# Designing a minibinder for Paenibacillus MutT

The target is the DNA mismatch repair protein MutT from Paenibacillus.

Target sequence: MIRDFEAGDPRYGTERQVLVQCDEDESFYRFAGGTVEYGETASEAIVREFMEEYDLEVRVGPLMAVNEHFFQYYGKEHHQVTLIHLCELEHTNDIPEPLWHKEHSSVKLVWRTLSQLKRRPVYPEGIFALLDKDAPPIAHLVTGRGPR

Starting binder: RPLSDLSDEELREQFEAFLREHGFDPSLARDPEVFARYKRVIQSGLAMGEAAFSAANDYIRRWLEELQRAAQ

Predicted complex (target, then binder):
């Protein structure tokens, strides 16, 4: 995920902004990324995916969370493990907002403040508490599973 | 099948199953406005990935709960 510590100035009342992925109507928010391919690290996958999907160069920072997500897809149960890194844009200027996905015209990136993000679901569940922290311990998030 | 290849009929069948699973009226899948919103949200979720499909369904469930509540 990408965070901007200071995007503009209204004087120091500016909240931290996060670059989030959503549909045109902003029904819910996620973070851009993708599947780690054979022979690459999570960091290399992040760099590749941002370039492929958005023509964005990113600098990958520390691992912030590992998410275990349980869900059904076409009647099959899935258990996905996601490595979530803090990232920064390599070039901080003049990125369009919204920035539309190169292959899916209904998918975009937008900058949103933490206050704005509270108005809609942000996935994975539990990630929101991490967005305002600089160096937290690595979180282990388990989502999509009922009580056992 | 590719994530975005579902026909309207296939999406409607999935929506009916979703509605039954969560205790909603399955005939909502035949309401053009309701189906159109379901379709937009699900297709965008699929475009964002399989885990986003799960998030899209959770959003739809919450939205339908609000619609049902507003109709009372």
């Amino acid at each position: 995920m990408i965070r901007d510590f200071e995007a503009g100035d209204p004087r120091y009342g500016t909240e931290r902004q996060v670059l989030v992925q959503c549909d045109e109507d902003e029904s819910f928010y996620r973070f851009a990324g993708g599947t780690v391919e054979y022979g690459e690290t999570a960091s290399e996958a992040i760099v590749r995916e941002f370039m492929e999907e958005y023509d964005l160069e990113v600098r990958v920072g520390p691992l912030m969370a590992v998410n275990e997500h349980f869900f059904q897809y076409y009647g099959k149960e899935h258990h996905q493990v996601t490595l979530i890194h803090l990232c920064e844009l390599e070039h901080t200027n003049d990125i369009p907002e919204p920035l539309w996905h190169k292959e899916h015209s209904s998918v975009k990136l937008v900058w949103r403040t933490l206050s704005q993000l509270k108005r809609r679901p942000v996935y994975p569940e539990g990630i929101f508490a991490l967005l305002d922290k600089d160096a937290p311990p690595i979180a282990h998030l388990v989502t999509g599973r009922g009580p056992r | 099948r590719p994530l975005s290849d579902l026909s309207d009929e296939e999406l409607r069948e999935q929506f009916e199953a979703f509605l039954r699973e969560h205790g909603f009226d399955p005939s909502l899948a035949r309401d053009p406005e309701v189906f159109a919103r379901y379709k937009r949200v699900i297709q965008s979720g699929l475009a964002m990935g399989e885990a986003a499909f799960s998030a899209a369904n959770d959003y739809i469930r919450r939205w339908l709960e609000e619609l049902q509540r507003a109709a009372q």

Every structure here is computed, and each change in binding reflects how a prediction rates that variant's interface rather than a measurement.

## The binder's helices and N-terminal loop

Step 1 combines A47Y in helix 3 with Y59T in helix 4, and the pair is predicted to be tolerated. The binder's Ala47 rests against target His104, whereas the much larger tyrosine only grazes His104 and Ser106. Thr59 keeps the old contacts with target Ser27 and Phe28 and adds hydrogen bonds to target Tyr123, while binder Arg62 reaches target Pro121. The mutations may be neutral or may offset each other. The starting design remains the template, the design on which the next mutation is made.

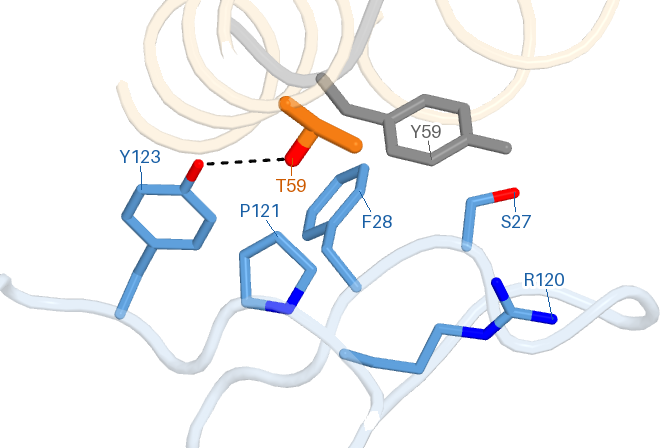
Y59T is shown near target Ser27, Phe28 and Tyr123, with the old side chain gray, the new one orange and target residues blue. These views use one predicted model apiece and draw its polar contacts as dashes; a bond that most other predictions lack is treated as absent in the text.

Step 2, L3P, scores about level with the template. Leu3, in the binder's N-terminal loop, lies against target Tyr73, and proline touches both Tyr73 and Tyr74. Proline rings often sit well on aromatic faces, but the added contact brings no predicted benefit, so leucine stays.

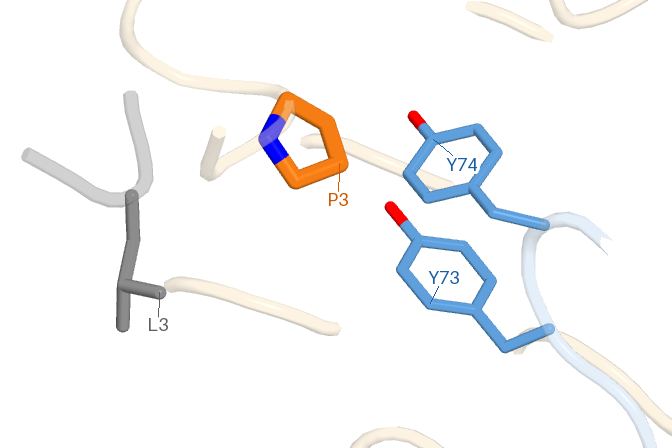
L3P is shown beside target Tyr73 and Tyr74, with the old binder superimposed on the new pose.

In step 3, S44A in helix 3 is predicted to stabilize the complex. Ser44 contacts target Asp23 and hydrogen-bonds to target Ser106. Alanine keeps only the Asp23 contact, and the hydrogen bond from binder Asp58 to target Tyr123 also disappears. The contacts alone therefore do not explain the gain. Alanine may help through its stronger helix preference, or by sparing the cost of stripping water from a hydroxyl. S44A enters the template.

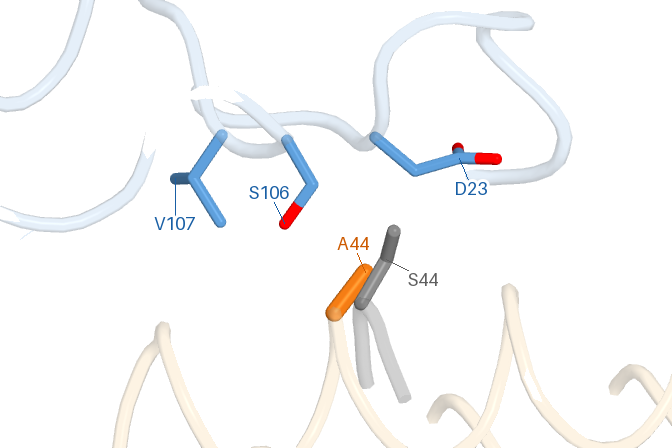
S44A is shown with target Asp23, Ser106 and Val107.

## Around target Tyr123, Tyr74 and His104

Step 4 makes Y59F, which leaves predicted binding essentially unchanged. In the current template, Tyr59 lies against target Ser27 and Phe28 and has a backbone hydrogen bond to target Tyr123. Phenylalanine preserves these and adds packing against target Pro121 and Tyr123. The hydroxyl appears dispensable, but the template keeps tyrosine.

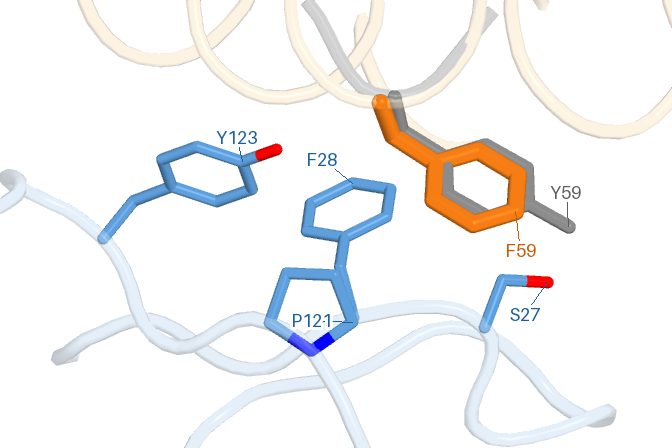
Y59F is shown among target Ser27, Phe28, Pro121 and Tyr123.

Step 5 pairs Q14N with A55G and is disfavored by the calculation. In helix 1, Gln14 reaches target Tyr74, while the shorter asparagine finds no lasting partner. In helix 4, glycine removes the methyl group that Ala55 sets against target Phe28 and Tyr123. Binder Gly55 and Asp58 now hydrogen-bond to that tyrosine, but binder Tyr59 no longer does. Lost packing and a more flexible helix are plausible costs, though neither mutation can be blamed alone. Neither is kept.

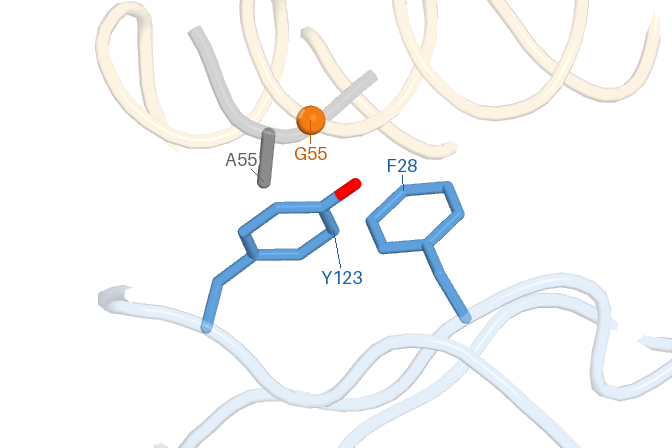
A55G is shown next to target Phe28 and Tyr123.

In step 6, Q14L and A47S together are predicted to diminish binding. Both positions keep their partners, Leu14 touching target Tyr74 and Ser47 touching target His104. Binder Phe53 and Asn57 gain contacts with target Tyr74, while binder Leu3 leaves target Tyr73. These shifts offer no clear explanation, and the template is unchanged.

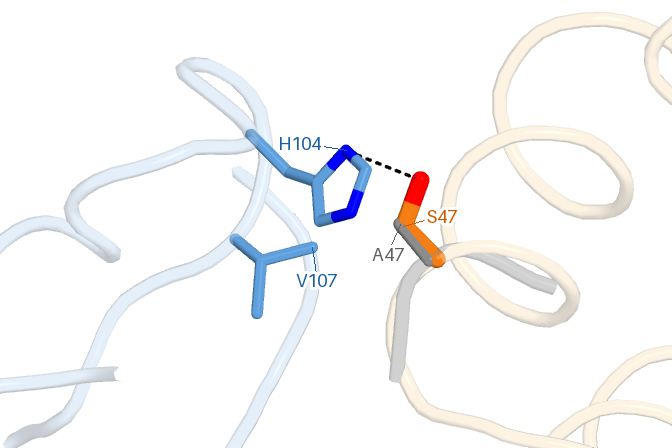
A47S is shown with target His104 and Val107.

Step 7, Y59L, scores far below the template. Leucine still meets target Ser27 and Phe28 and also reaches Pro121. However, the backbone hydrogen bond to target Tyr123 is gone, as is the packing of binder Asp58 against that ring. Phenylalanine and, in a paired mutation, threonine were tolerated here, and both engaged Tyr123. This suggests that leucine's shape disturbs how helix 4 sits on that residue. Tyr59 stays.

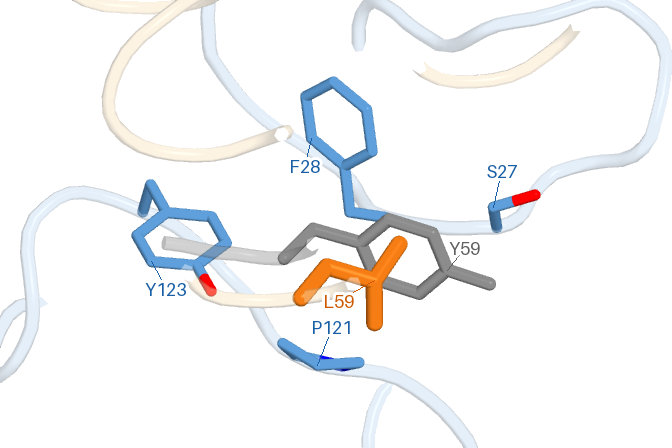
Y59L is shown among target Ser27, Phe28, Pro121 and Tyr123.

## Around target Arg30 and Phe28

Step 8 introduces A52D in helix 4 and is predicted to destabilize the complex severely. Ala52 sits against target Arg30, so an aspartate might seem to offer a salt bridge. Yet the variant cannot be placed reliably on the target, leaving its contacts unknown. One possibility is that this snug site cannot hold a carboxylate in a geometry that repays its loss of water. Alanine is retained.

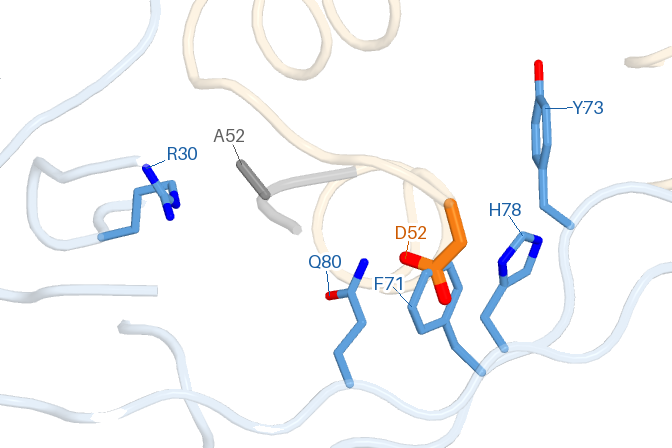
A52D is shown with the variant superimposed on the earlier design's pose, near target Arg30, Phe71, Tyr73, His78 and Gln80.

Step 9, A56F, is predicted to be tolerated. One helical turn beyond position 52, phenylalanine contacts target Phe28 just as alanine does, and binder Ala51, Phe53 and Asn57 pick up contacts with target Phe71. There seems to be room for a ring, but the extra contact earns nothing in the calculation, and Ala56 stays.

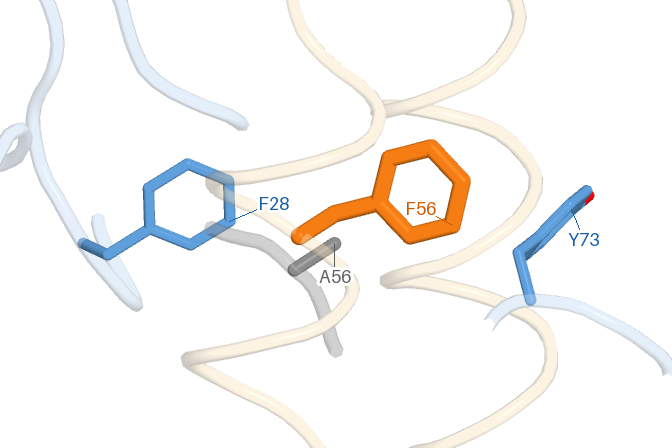
A56F is shown with target Phe28 and Tyr73.

In step 10, M48W is strongly disfavored by the calculation. Met48 extends from helix 3 into a patch formed by target Gln21, Cys22, Phe28, Arg30 and Val107. Tryptophan touches the same residues, but binder Ala44 comes away from target Asp23. A flexible methionine can adapt to an uneven surface, whereas a rigid indole may prop the helix away from it. The mutation is dropped.

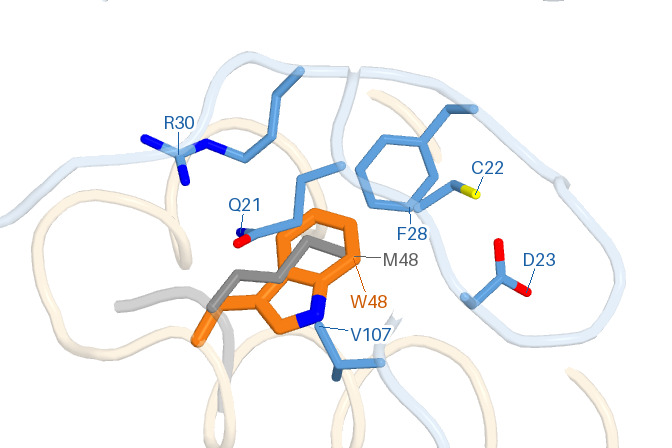
M48W is shown among target Gln21, Cys22, Asp23, Phe28, Arg30 and Val107.

## The rim and center of the interface

Step 11 joins L11I with D58Y and scores below the template. Position 11 in helix 1 has no persistent target contact with either side chain. At position 58, tyrosine trades the aspartate's contact with target Tyr123 for one with Pro121, and binder Tyr59 loses its backbone hydrogen bond to Tyr123. A new salt bridge between binder Glu21 and target Arg148 does not rescue the pair. Disruption around Tyr123 is a plausible cause, although L11I could affect the binder's own fold. Both are left behind.

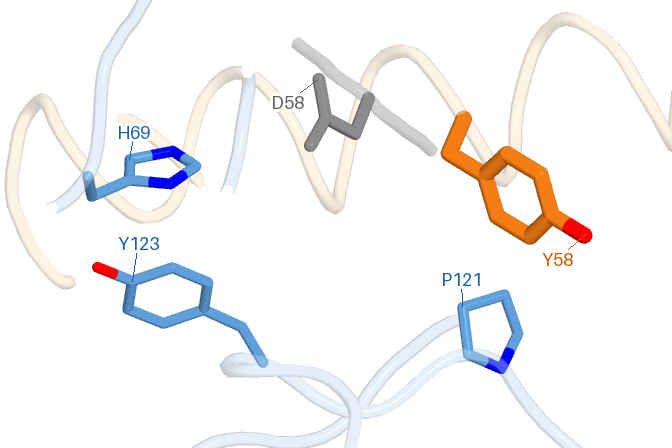
D58Y is shown near target His69, Pro121 and Tyr123.

Step 12, Y38I in helix 3, makes no appreciable difference to predicted binding. Tyr38 only brushes target Tyr74, and isoleucine has no stable contact with the target. So marginal an interaction probably contributes little. The template keeps Tyr38.

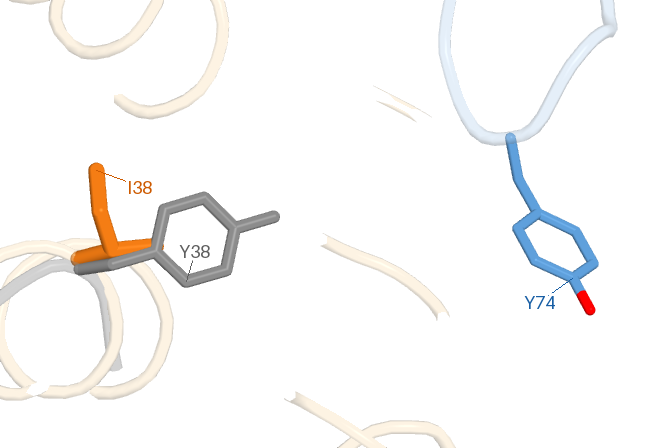
Y38I is shown with target Tyr74.

In step 13, M48F is predicted to be damaging. Phenylalanine retains methionine's contacts with target Gln21, Arg30 and Val107 but loses Cys22 and Phe28. The penalty is smaller than for tryptophan, yet both results suggest that this patch prefers a pliable chain to a flat ring. Met48 stays.

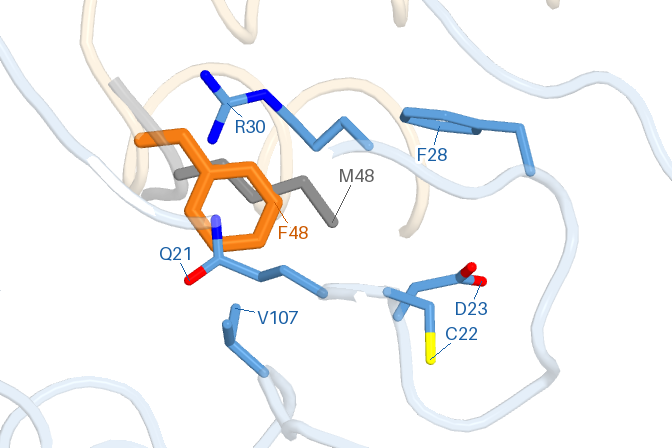
M48F is shown among target Gln21, Cys22, Phe28, Arg30 and Val107.

## Helix 4 and the neighboring helices

Step 14 combines A17W with S54V and is predicted to diminish binding sharply. In helix 1, Ala17 makes only glancing contact with target Tyr74, while tryptophan lies against target Gln72 and Gly75. In helix 4, Ser54 hydrogen-bonds to target His69 and touches Phe71. Valine still meets His69, but has no hydroxyl for the bond and loses Phe71. The lost polar interaction, the new bulk at position 17, or both could be responsible. Neither mutation is carried forward.

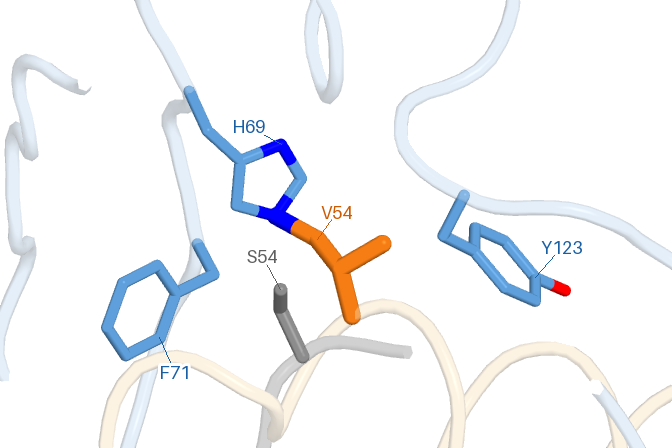
S54V is shown with target His69, Phe71 and Tyr123.

In step 15, Q14F with Y59R is predicted to destabilize the complex. Phe14 has only a faint version of glutamine's contact with target Tyr74. Arg59 keeps the tyrosine's interactions, reaches target Pro121 and hydrogen-bonds to the backbone of target Ser27, but it also brings a positive charge close to target Arg120. Repulsion may outweigh the new bond, although the change at position 14 could contribute too. The template stands.

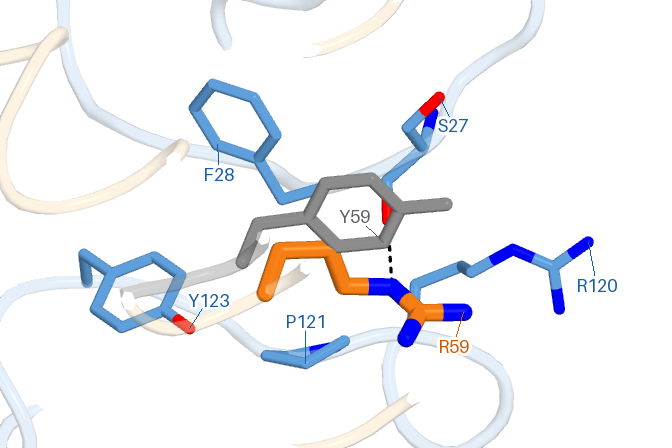
Y59R is shown near target Ser27, Phe28, Arg120, Pro121 and Tyr123.

Step 16, A55V, scores below the template. Like alanine, valine contacts target Phe28 and Tyr123, but the surroundings shift. Binder Glu50 and Ala51 gain contacts with target Phe71, while binder Leu3 loses target Tyr73 and binder Tyr59 loses its backbone bond to target Tyr123. Valine branches close to the backbone, which may suit both the helix and this site poorly. It is not kept.

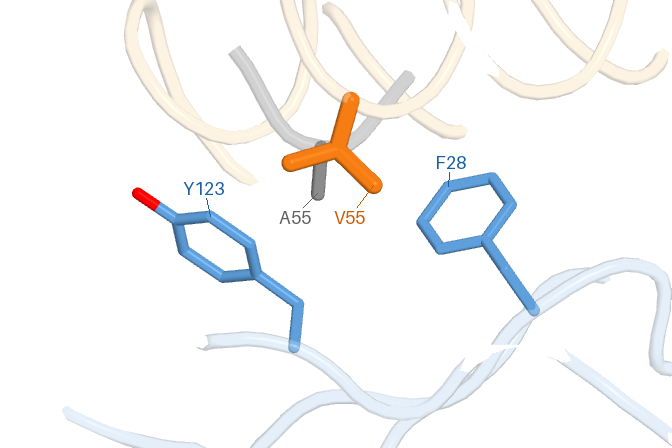
A55V is shown next to target Phe28 and Tyr123.

Step 17 pairs A47Q with A55N and is predicted to boost binding greatly. Gln47 keeps alanine's contact with target His104, adds a backbone hydrogen bond to it, and bonds to the backbone of target Ser106. Asn55 preserves the packing against target Phe28 and Tyr123 and gains a hydrogen bond to target Arg30, whose guanidinium group is a natural donor for an amide oxygen. Both mutations thus add polar interactions while keeping their old partners, and this step alone cannot separate their effects. Both enter the template.

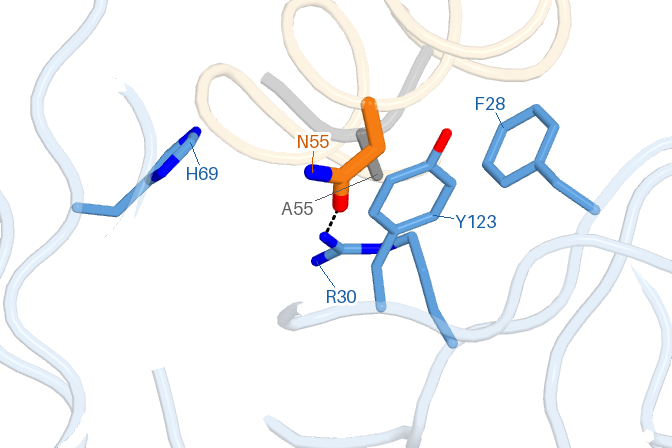
A55N is shown among target Phe28, Arg30, His69 and Tyr123.

Step 18, the reversion Q47A, scores about the same as the new template. Alanine still touches target His104 but gives up the hydrogen bonds to His104 and Ser106, while binder Met48 regains a contact with target Arg30 that it lost in step 17. This variant differs from the previous template only by A55N, so Asn55 appears to account for most of the large predicted gain. The template retains Gln47.

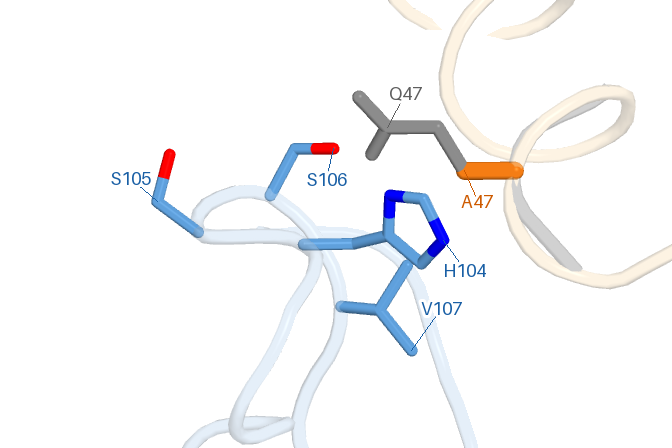
Q47A is shown beside target His104, Ser105, Ser106 and Val107.

## The whole interface

The best design carries S44A, A47Q and A55N. It scores far above the starting binder, and its interface is predicted with confidence.

Final binder: RPLSDLSDEELREQFEAFLREHGFDPSLARDPEVFARYKRVIQAGLQMGEAAFSNANDYIRRWLEELQRAAQ

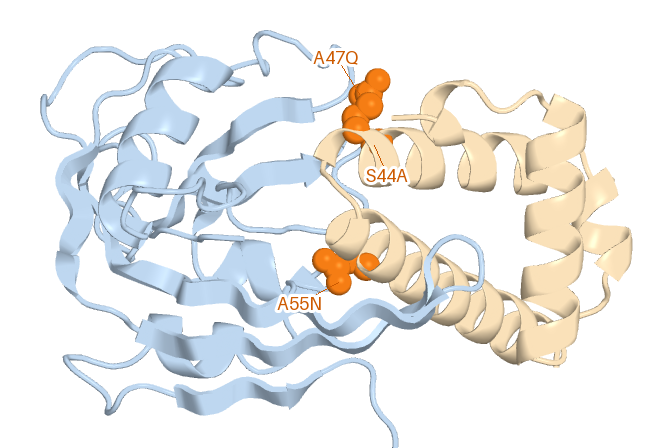
The whole final complex is shown with the target pale blue, the binder pale orange and the side chains that differ from the start as orange spheres.

The predictions favor a binder that sets helices 3 and 4 against target Phe28, Arg30 and Tyr123. The clearest preference is for asparagine at binder position 55, where it can touch both aromatic rings and hydrogen-bond to the arginine. The calculation also favors flexible methionine at 48 and small, nonpolar alanine at 44 and 52. Tyrosine or phenylalanine suits position 59, with its backbone bonded to target Tyr123. Binder Ser54, bonded to target His69, and Gln14 seem worth keeping, though the evidence for both comes only from paired mutations. Modelled salt bridges from binder Arg40 to target Asp25 and from binder Arg62 to target Glu125 are present but untested.

Binder positions 3, 38 and 56 accept the substitutions tried without predicted benefit, and position 47 does about as well with alanine as with glutamine. The predictions argue against aromatic rings at 48, aspartate at 52, valine at 55 and leucine at 59. Less certainly, because each came with a second mutation, they also disfavor valine at 54, glycine at 55, tyrosine at 58 and an arginine at 59 close to target Arg120.